Interviewer: The target is 3-dehydroquinate dehydratase, with this sequence: MLLIINGPNLNRLGLREPGVYGLQTIEDLERQCETWGAELGEPVTCRQSNFEGQILEWVHEAQEQGFGGIVINPGALTHYSYALRDAIASQPLPVVEVHISNVDAREEFRHTSVTAAVCRGKISGLGFVGYRLAMEYLTELEG

The starting minibinder is: RIYDINNEEDQDEIFDEMIEILAENGFDIEEVLNDIEKFDILSDAVFESIYFQEFGPEYVLEELR

A model of the two together, with the target as the first chain:
């Protein structure tokens, strides 16, 4: 069982008026992750918060809630949150960090993730597929 | 004023102010919200404005250009 965590502002992704372009919302991502989880034989739970403290609690509680791994898109927290880094480091589940966009194509200070240093790895710039790749890795790691 | 990152209304206010400024400067808001690279620029600016207590629309305007 995998936990998918999406961080700040990802709830605002996509159109304010659904149906104008292909839907690329957080809800579409969550449904896609559920579909990929079913294909991999690995149930998923998807959570999103704009609040650092809520994300910290989810990371701390994941093992007790029966999860075997975490896929996290920390948003901007990736550059600043040593609290999230410490939360990831303090628990035993493998964590894979993902970013939908290519953070290496932005300004140089965006190339550094303080959270990735304590994750198993980081996938960046591959769109929603990055979540599937992280899920495949974590599923095989358990296997 | 002082914004609280743990207050949903404050986060929404900053996001809406950024959107308004982008619209006033000729950006297509639907395009920004539906292009992941442009969205990340906006999203980071919203988060950082509250996190550092510094409203900074000039950064997002420059990066989107």
């Amino acid at each position: 069982m995998l936990l998918i965590i999406n961080g700040p502002n990802l709830n605002r992704l996509g159109l304010r008026e659904p149906g104008v372009y292909g839907l690329q919302t957080i809800e579409d991502l969550e449904r896609q992750c559920e579909t990929w989880g079913a294909e991999l034989g690995e149930p998923v739970t998807c959570r999103q918060s704009n609040f650092e403290g809520q994300i910290l609690e989810w990371v701390h509680e994941a093992q007790e809630q029966g999860f075997g791994g975490i896929v996290i898109n920390p948003g901007a927290l990736t550059h600043y949150s040593y609290a999230l880094r410490d939360a990831i480091a303090s628990q035993p589940l493998p964590v894979v960090e993902v970013h939908i966009s290519n953070v290496d194509a932005r300004e140089e200070f965006r190339h550094t993730s303080v959270t990735a240093a304590v994750c198993r790895g980081k996938i960046s710039g591959l769109g929603f597929v990055g979540y599937r790749l992280a899920m495949e890795y974590l599923t095989e790691l358990e296997g | 004023r002082i914004y609280d990152i743990n207050n949903e209304e404050d986060q929404d206010e900053i996001f809406d102010e950024m959107i308004e400024i982008l619209a006033e400067n000729g950006f297509d808001i639907e395009e920004v919200l539906n292009d992941i690279e442009k969205f990340d620029i906006l999203s980071d600016a919203v988060f950082e404005s509250i996190y550092f207590q510094e409203f900074g629309p000039e950064y997002v305007l420059e990066e989107l250009r």

All structures and binding effects here are computed predictions that only experiments could confirm.

The first trial is F15L+D40N in the binder. What happens?

Designer: Predicted affinity falls sharply. In the starting design, binder Phe15 in helix 1 rests against target Arg12, and binder Asp40 in helix 3 hydrogen-bonds to target Ser101. The substitutions remove an aromatic ring and a negative charge. The variant cannot be placed reliably on the target, so its new contacts are unknown. The starting design remains the reference, the best design so far.

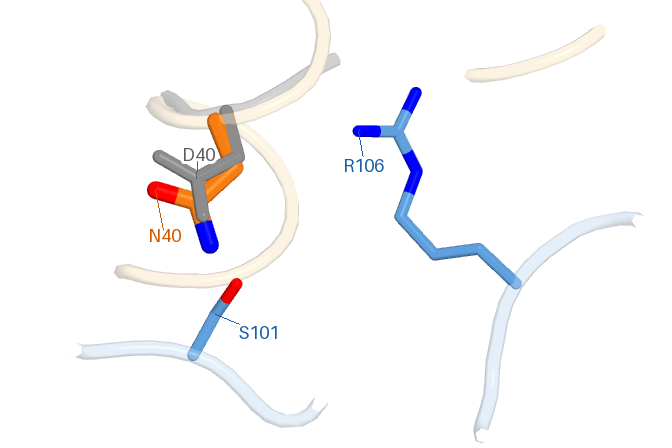
D40N, overlaid on the earlier design's pose, with the old side chain in gray, the new one in orange and target Ser101 and Arg106 in blue. These views use one predicted model apiece and draw its polar contacts as dashes; the text counts only contacts that most of the models share.

Interviewer: What about F15L alone?

Designer: That gives a predicted loss, though a smaller one, and the reference stays. Again there is no dependable pose. Leucine may be a poor replacement for a flat ring lying against target Arg12. The larger loss for the pair suggests that D40N does harm too, at least alongside F15L.

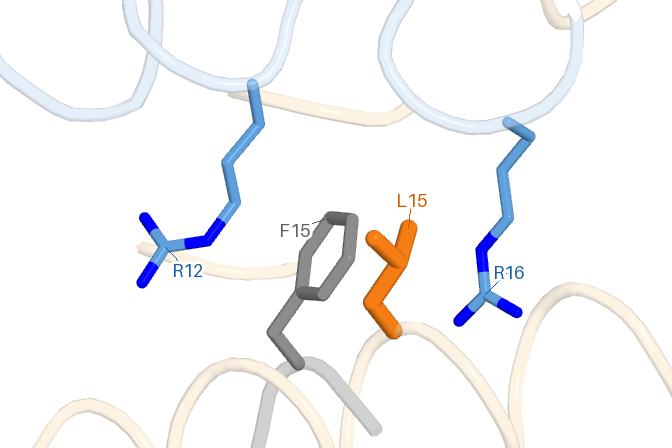
F15L, shown with target Arg12 and Arg16.

Interviewer: How does E8R+I36F fare?

Designer: Predicted affinity rises, and this becomes the reference. Binder Ile36 in helix 3 contacts target Ile100 and Ser101, whereas phenylalanine reaches target Leu13, Gln24, Ile100, Gly127 and Phe128. The larger ring plausibly fills more of this mostly hydrophobic patch. In helix 1, binder Arg8 lies against target Phe51, which the glutamate only grazes. Either substitution could contribute.

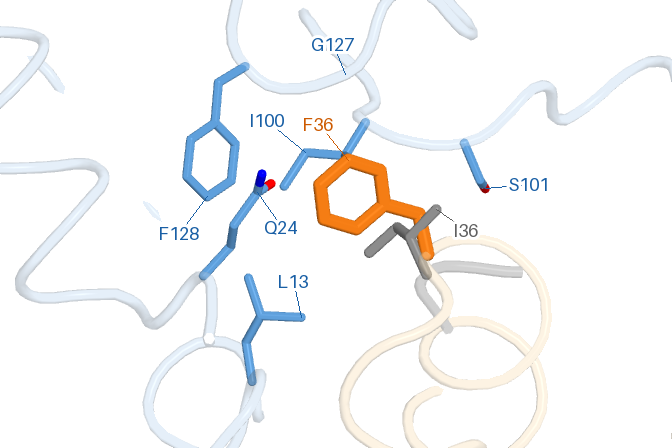
I36F among target Leu13, Gln24, Ile100, Ser101, Gly127 and Phe128.

Interviewer: What does Q11W do?

Designer: It brings a large predicted gain and is carried forward. Binder Gln11 in helix 1 hydrogen-bonds to the backbone of target Asn50. Tryptophan trades that bond for packing across target Pro8, Asn9 and Asn50, and its broad ring probably buries more of these loops. Binder Arg8 loosens from target Phe51, but binder Phe15, Asp16 and Asp40 gain contacts with target Asn9, Arg12 and Ile100, respectively.

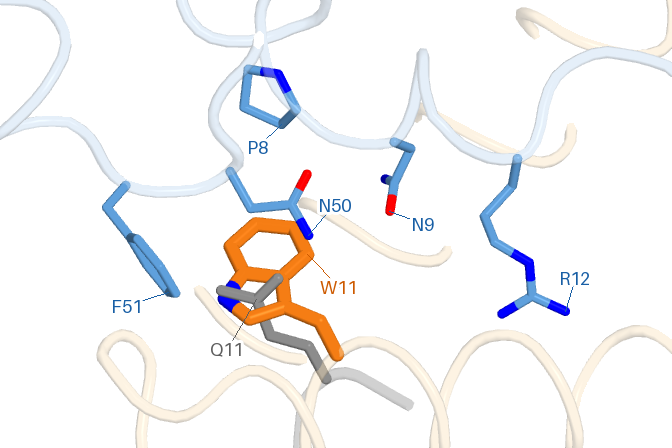
Q11W with target Pro8, Asn9, Arg12, Asn50 and Phe51.

Interviewer: And R8E+N34T?

Designer: The pair is predicted to improve binding and becomes the reference. Binder position 8 returns to glutamate, now hydrogen-bonding to target Asn50 and resting on Phe51. In helix 2, binder Asn34 hardly meets the target, while threonine packs against target Leu15 and Leu23 and makes a backbone hydrogen bond to Gln24. Its methyl group may suit those leucines, though the two effects cannot be separated.

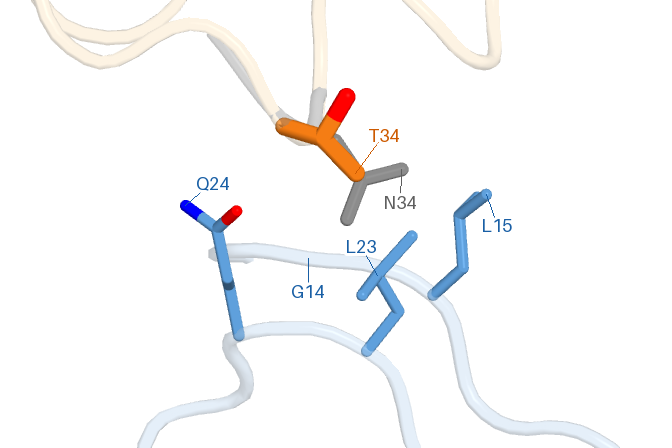
N34T beside target Gly14, Leu15, Leu23 and Gln24.

Interviewer: What comes of N7M?

Designer: Predicted affinity is lower, so the reference keeps Asn7. This binder loop residue only brushes target Phe51, and methionine finds no lasting contact. The backbone hydrogen bond from binder Thr34 to target Gln24 also disappears. The local contacts explain little; asparagine may simply suit the loop better.

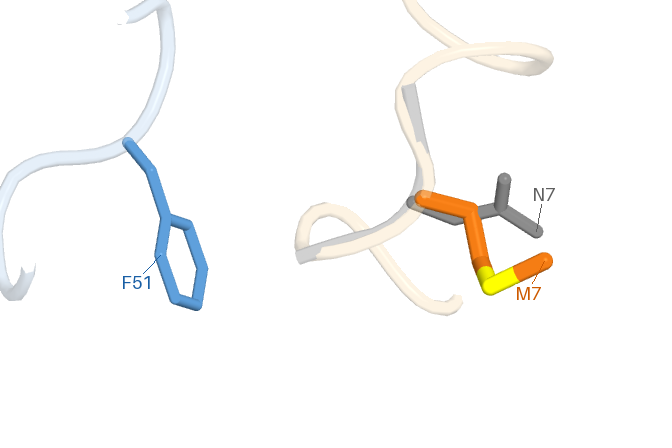
N7M, shown with target Phe51.

Interviewer: How does F15Q compare?

Designer: It produces a large predicted loss and is dropped. Binder Phe15 packs against target Asn9 and Arg12. Glutamine still meets that arginine and hydrogen-bonds to the asparagine, and binder Asp12 adds a backbone hydrogen bond to target Arg12. However, binder Trp11, Phe36 and Phe39 lose packing with target Asn9, Leu13 and Leu10, respectively. The ring seems to support the surrounding interface, which would also fit the result with leucine.

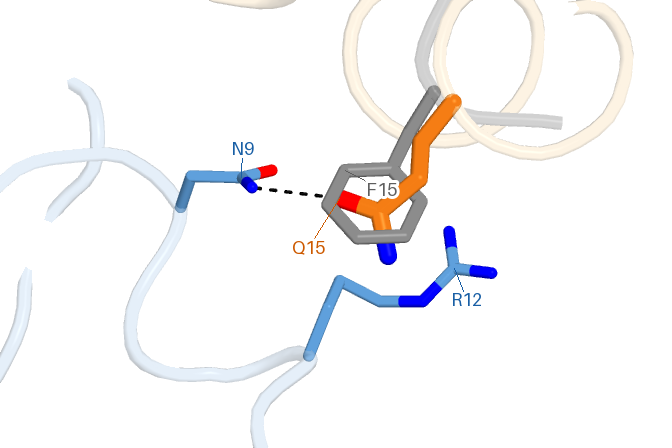
F15Q beside target Asn9 and Arg12.

Interviewer: What is the outcome for E8D+F36H?

Designer: Predicted affinity is about the same, and the reference stands. Binder Asp8 preserves the contacts with target Asn50 and Phe51. Binder His36 retains only target Ile100 and Ser101, and binder Thr34 loses its bond to target Gln24. The thinner contacts do not explain the level result. A polar ring may be adequate at position 36, or the substitutions may offset each other.

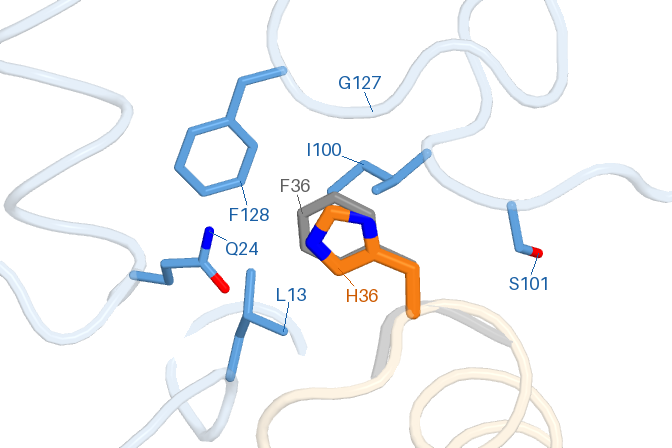
F36H with target Leu13, Gln24, Ile100, Ser101, Gly127 and Phe128.

Interviewer: And the trial with N7S+E48D?

Designer: Predicted affinity falls, and neither substitution is kept. Binder Ser7, like asparagine, scarcely reaches target Phe51. Binder Glu48 in helix 3 hydrogen-bonds to target Tyr80, packs against it and forms a salt bridge with target Arg110. Aspartate keeps both polar interactions but, being one carbon shorter, loses the packing. That could explain the loss, although the loop substitution may share responsibility.

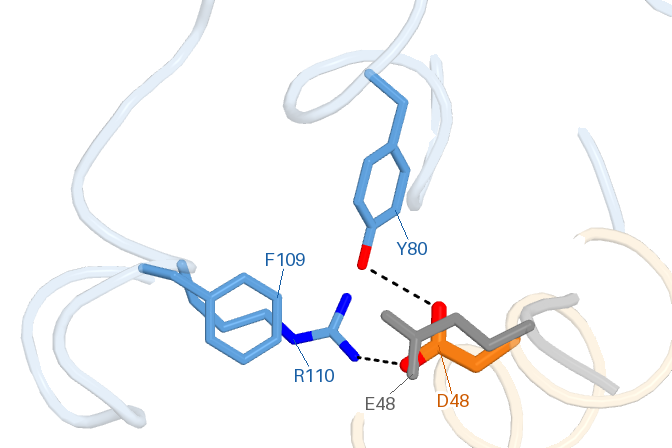
E48D with target Tyr80, Phe109 and Arg110.

Interviewer: What happens with E30I?

Designer: There is essentially no predicted change, so Glu30 stays in binder helix 2. Both glutamate and isoleucine lie against target Leu15. Glutamate's carbon chain apparently serves this contact as well as a fully hydrophobic side chain does.

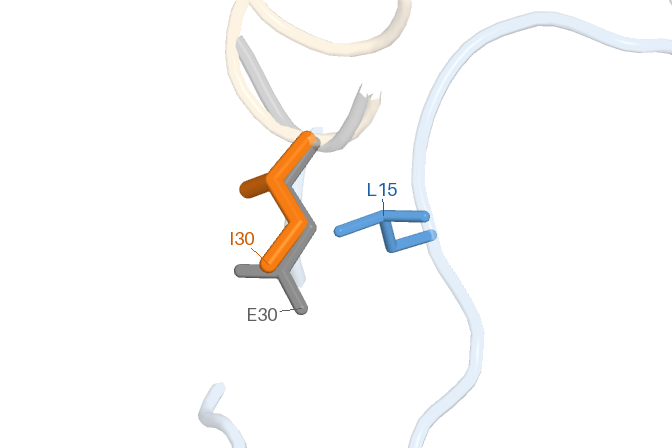
E30I beside target Leu15.

Interviewer: What about E37Q?

Designer: Predicted affinity holds roughly steady, and the reference is unchanged. Binder Glu37 in helix 3 leans on target Arg106, while glutamine instead hydrogen-bonds to the backbone of target Asn102. This looks like an even exchange, suggesting that the negative charge here is dispensable.

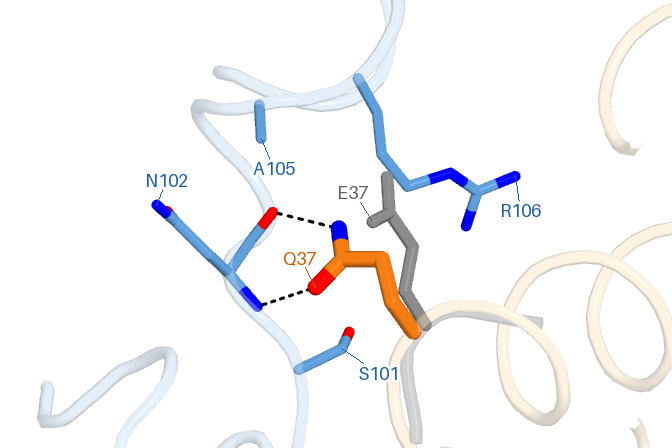
E37Q with target Ser101, Asn102, Ala105 and Arg106.

Interviewer: How does F36S+I41L turn out?

Designer: It is predicted to impair binding severely and is set aside. Binder Leu41 meets target Arg106 just as isoleucine does. Binder Ser36, however, gives up the ring's broad packing and only skims target Leu15, Ile100 and Ser101. Helix 2 loosens too: binder Glu30 leaves target Leu15, and binder Leu33 loses its packing and backbone hydrogen bond with target Gly14. Lost bulk at position 36 is the likelier cause, though it is not isolated here.

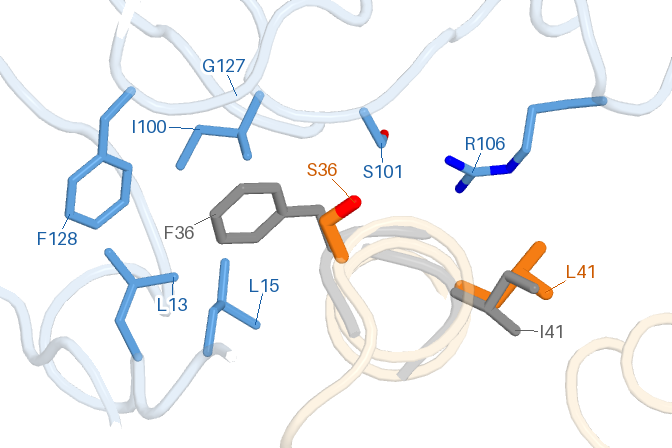
F36S+I41L with target Leu13, Leu15, Ile100, Ser101, Arg106, Gly127 and Phe128.

Interviewer: What does D12E+Y59H give?

Designer: Predicted affinity is much the same, leaving the reference in place. Binder Asp12 forms a salt bridge with target Arg12, which glutamate hardly contacts. In helix 4, binder Tyr59 hydrogen-bonds to target Arg106, Glu107 and Arg110, and histidine keeps only the bond to Glu107. The contacts alone would suggest a loss. Perhaps these polar interactions add little because water competes for the same groups.

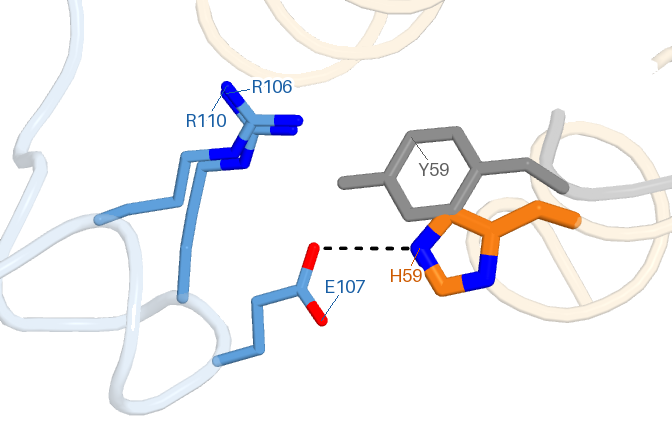
Y59H with target Arg106, Glu107 and Arg110.

Interviewer: And W11Y?

Designer: The result is a predicted loss, so binder Trp11 stays. Tyrosine packs against target Asn50 and hydrogen-bonds to its backbone, but no longer covers target Pro8 and Asn9. Binder Ser43 also loses packing and a hydrogen bond with target Asn9, while gaining a bond to the backbone of Pro8. As with glutamine at position 11, bonding to target Asn50 seems worth less than tryptophan's wider coverage.

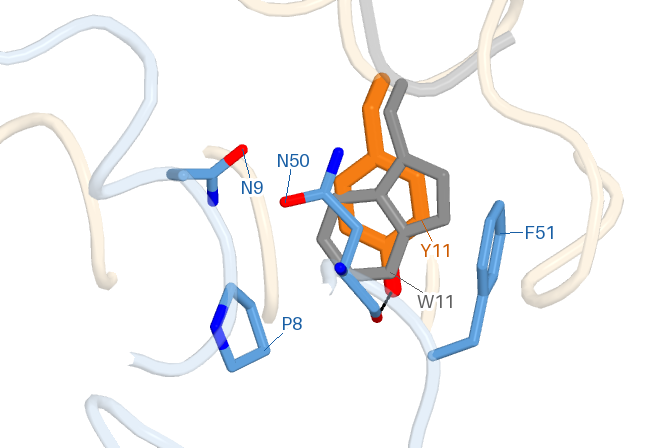
W11Y with target Pro8, Asn9, Asn50 and Phe51.

Interviewer: How does F47W+E48K fare?

Designer: Predicted affinity is far lower, and the reference holds. Binder Phe47 in helix 3 sits against target Pro8, Ala76, Leu77 and Tyr80; tryptophan loses Leu77. Binder Lys48 gives up glutamate's interactions with target Tyr80 and Arg110 and rests on Phe109. Binder Tyr51 and Phe52 also come away from target Tyr80. An oversized ring, a positive charge near target Arg110, or both may displace this part of the helix.

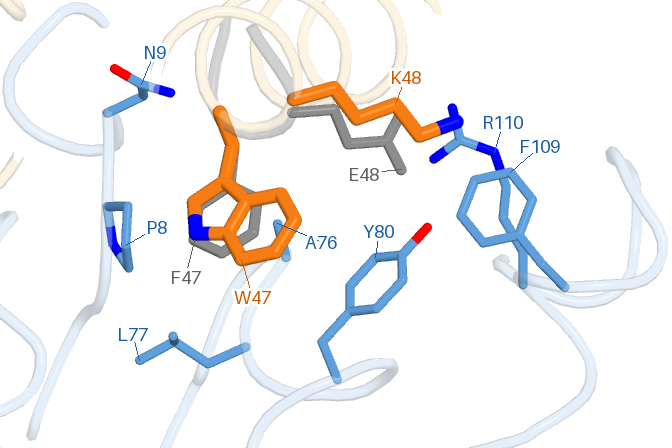
F47W+E48K with target Pro8, Asn9, Ala76, Leu77, Tyr80, Phe109 and Arg110.

Interviewer: What does E48Q do?

Designer: It is predicted to impair binding and is not adopted. Glutamine is about the size of binder Glu48, yet it loses the salt bridge to target Arg110 and the hydrogen bond to Tyr80, only grazing Tyr80 and Phe109. Binder Leu33 and Thr34 also lose packing with target Leu15. Taken with the aspartate and lysine variants, this suggests that negative charge matters here, and possibly reach as well.

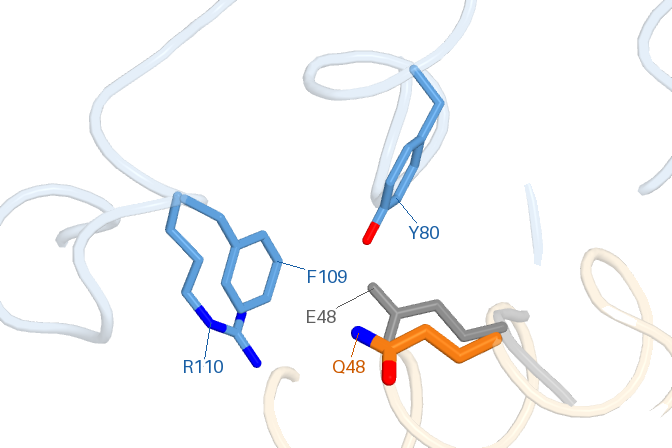
E48Q with target Tyr80, Phe109 and Arg110.

Interviewer: Which design is best overall?

Designer: The one carrying Q11W+N34T+I36F, with binder position 8 back at its original glutamate. Its predicted affinity is far higher than the starting design's, and its interface is modelled with confidence. Its sequence is: RIYDINNEEDWDEIFDEMIEILAENGFDIEEVLTDFEKFDILSDAVFESIYFQEFGPEYVLEELR

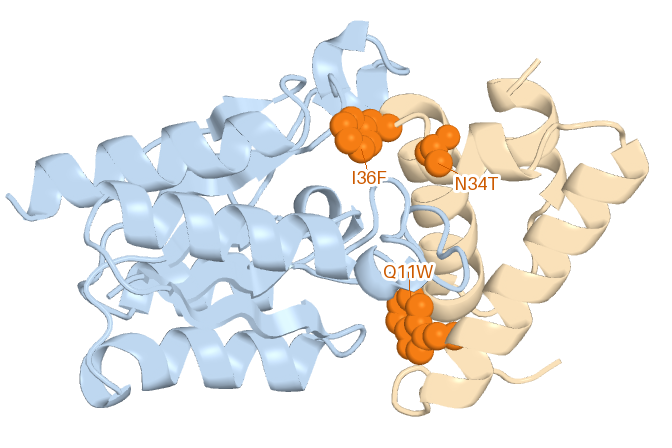
The whole final complex, with the target in pale blue, the binder in pale orange and the side chains that differ from the start as orange spheres.

Interviewer: What does this target want from a binder?

Designer: The predictions favor broad aromatic packing from helix 1, with binder Trp11 over target Pro8, Asn9 and Asn50, and binder Phe15 against target Asn9 and Arg12. They also favor a long, acidic side chain at binder position 48, where glutamate engages target Tyr80 and Arg110.

Paired substitutions give less direct support for a ring at binder position 36 near target Ile100, binder Thr34 against target Leu15 and Leu23, and binder Asp40 at target Ser101. Binder Phe39, Ser43, Asp44, Phe47, Tyr51 and Phe52 supply much of the remaining modelled interface along helix 3, though none is varied alone. Binder positions 12, 30, 37 and 59 appear to tolerate the alternatives tried.

The predictions argue against shrinking binder Trp11, removing the ring at 15, neutralizing or reversing the charge at 48, placing methionine at 7, and probably leaving only a small side chain at 36. At positions 11 and 15, they consistently prefer broad packing to an extra hydrogen bond.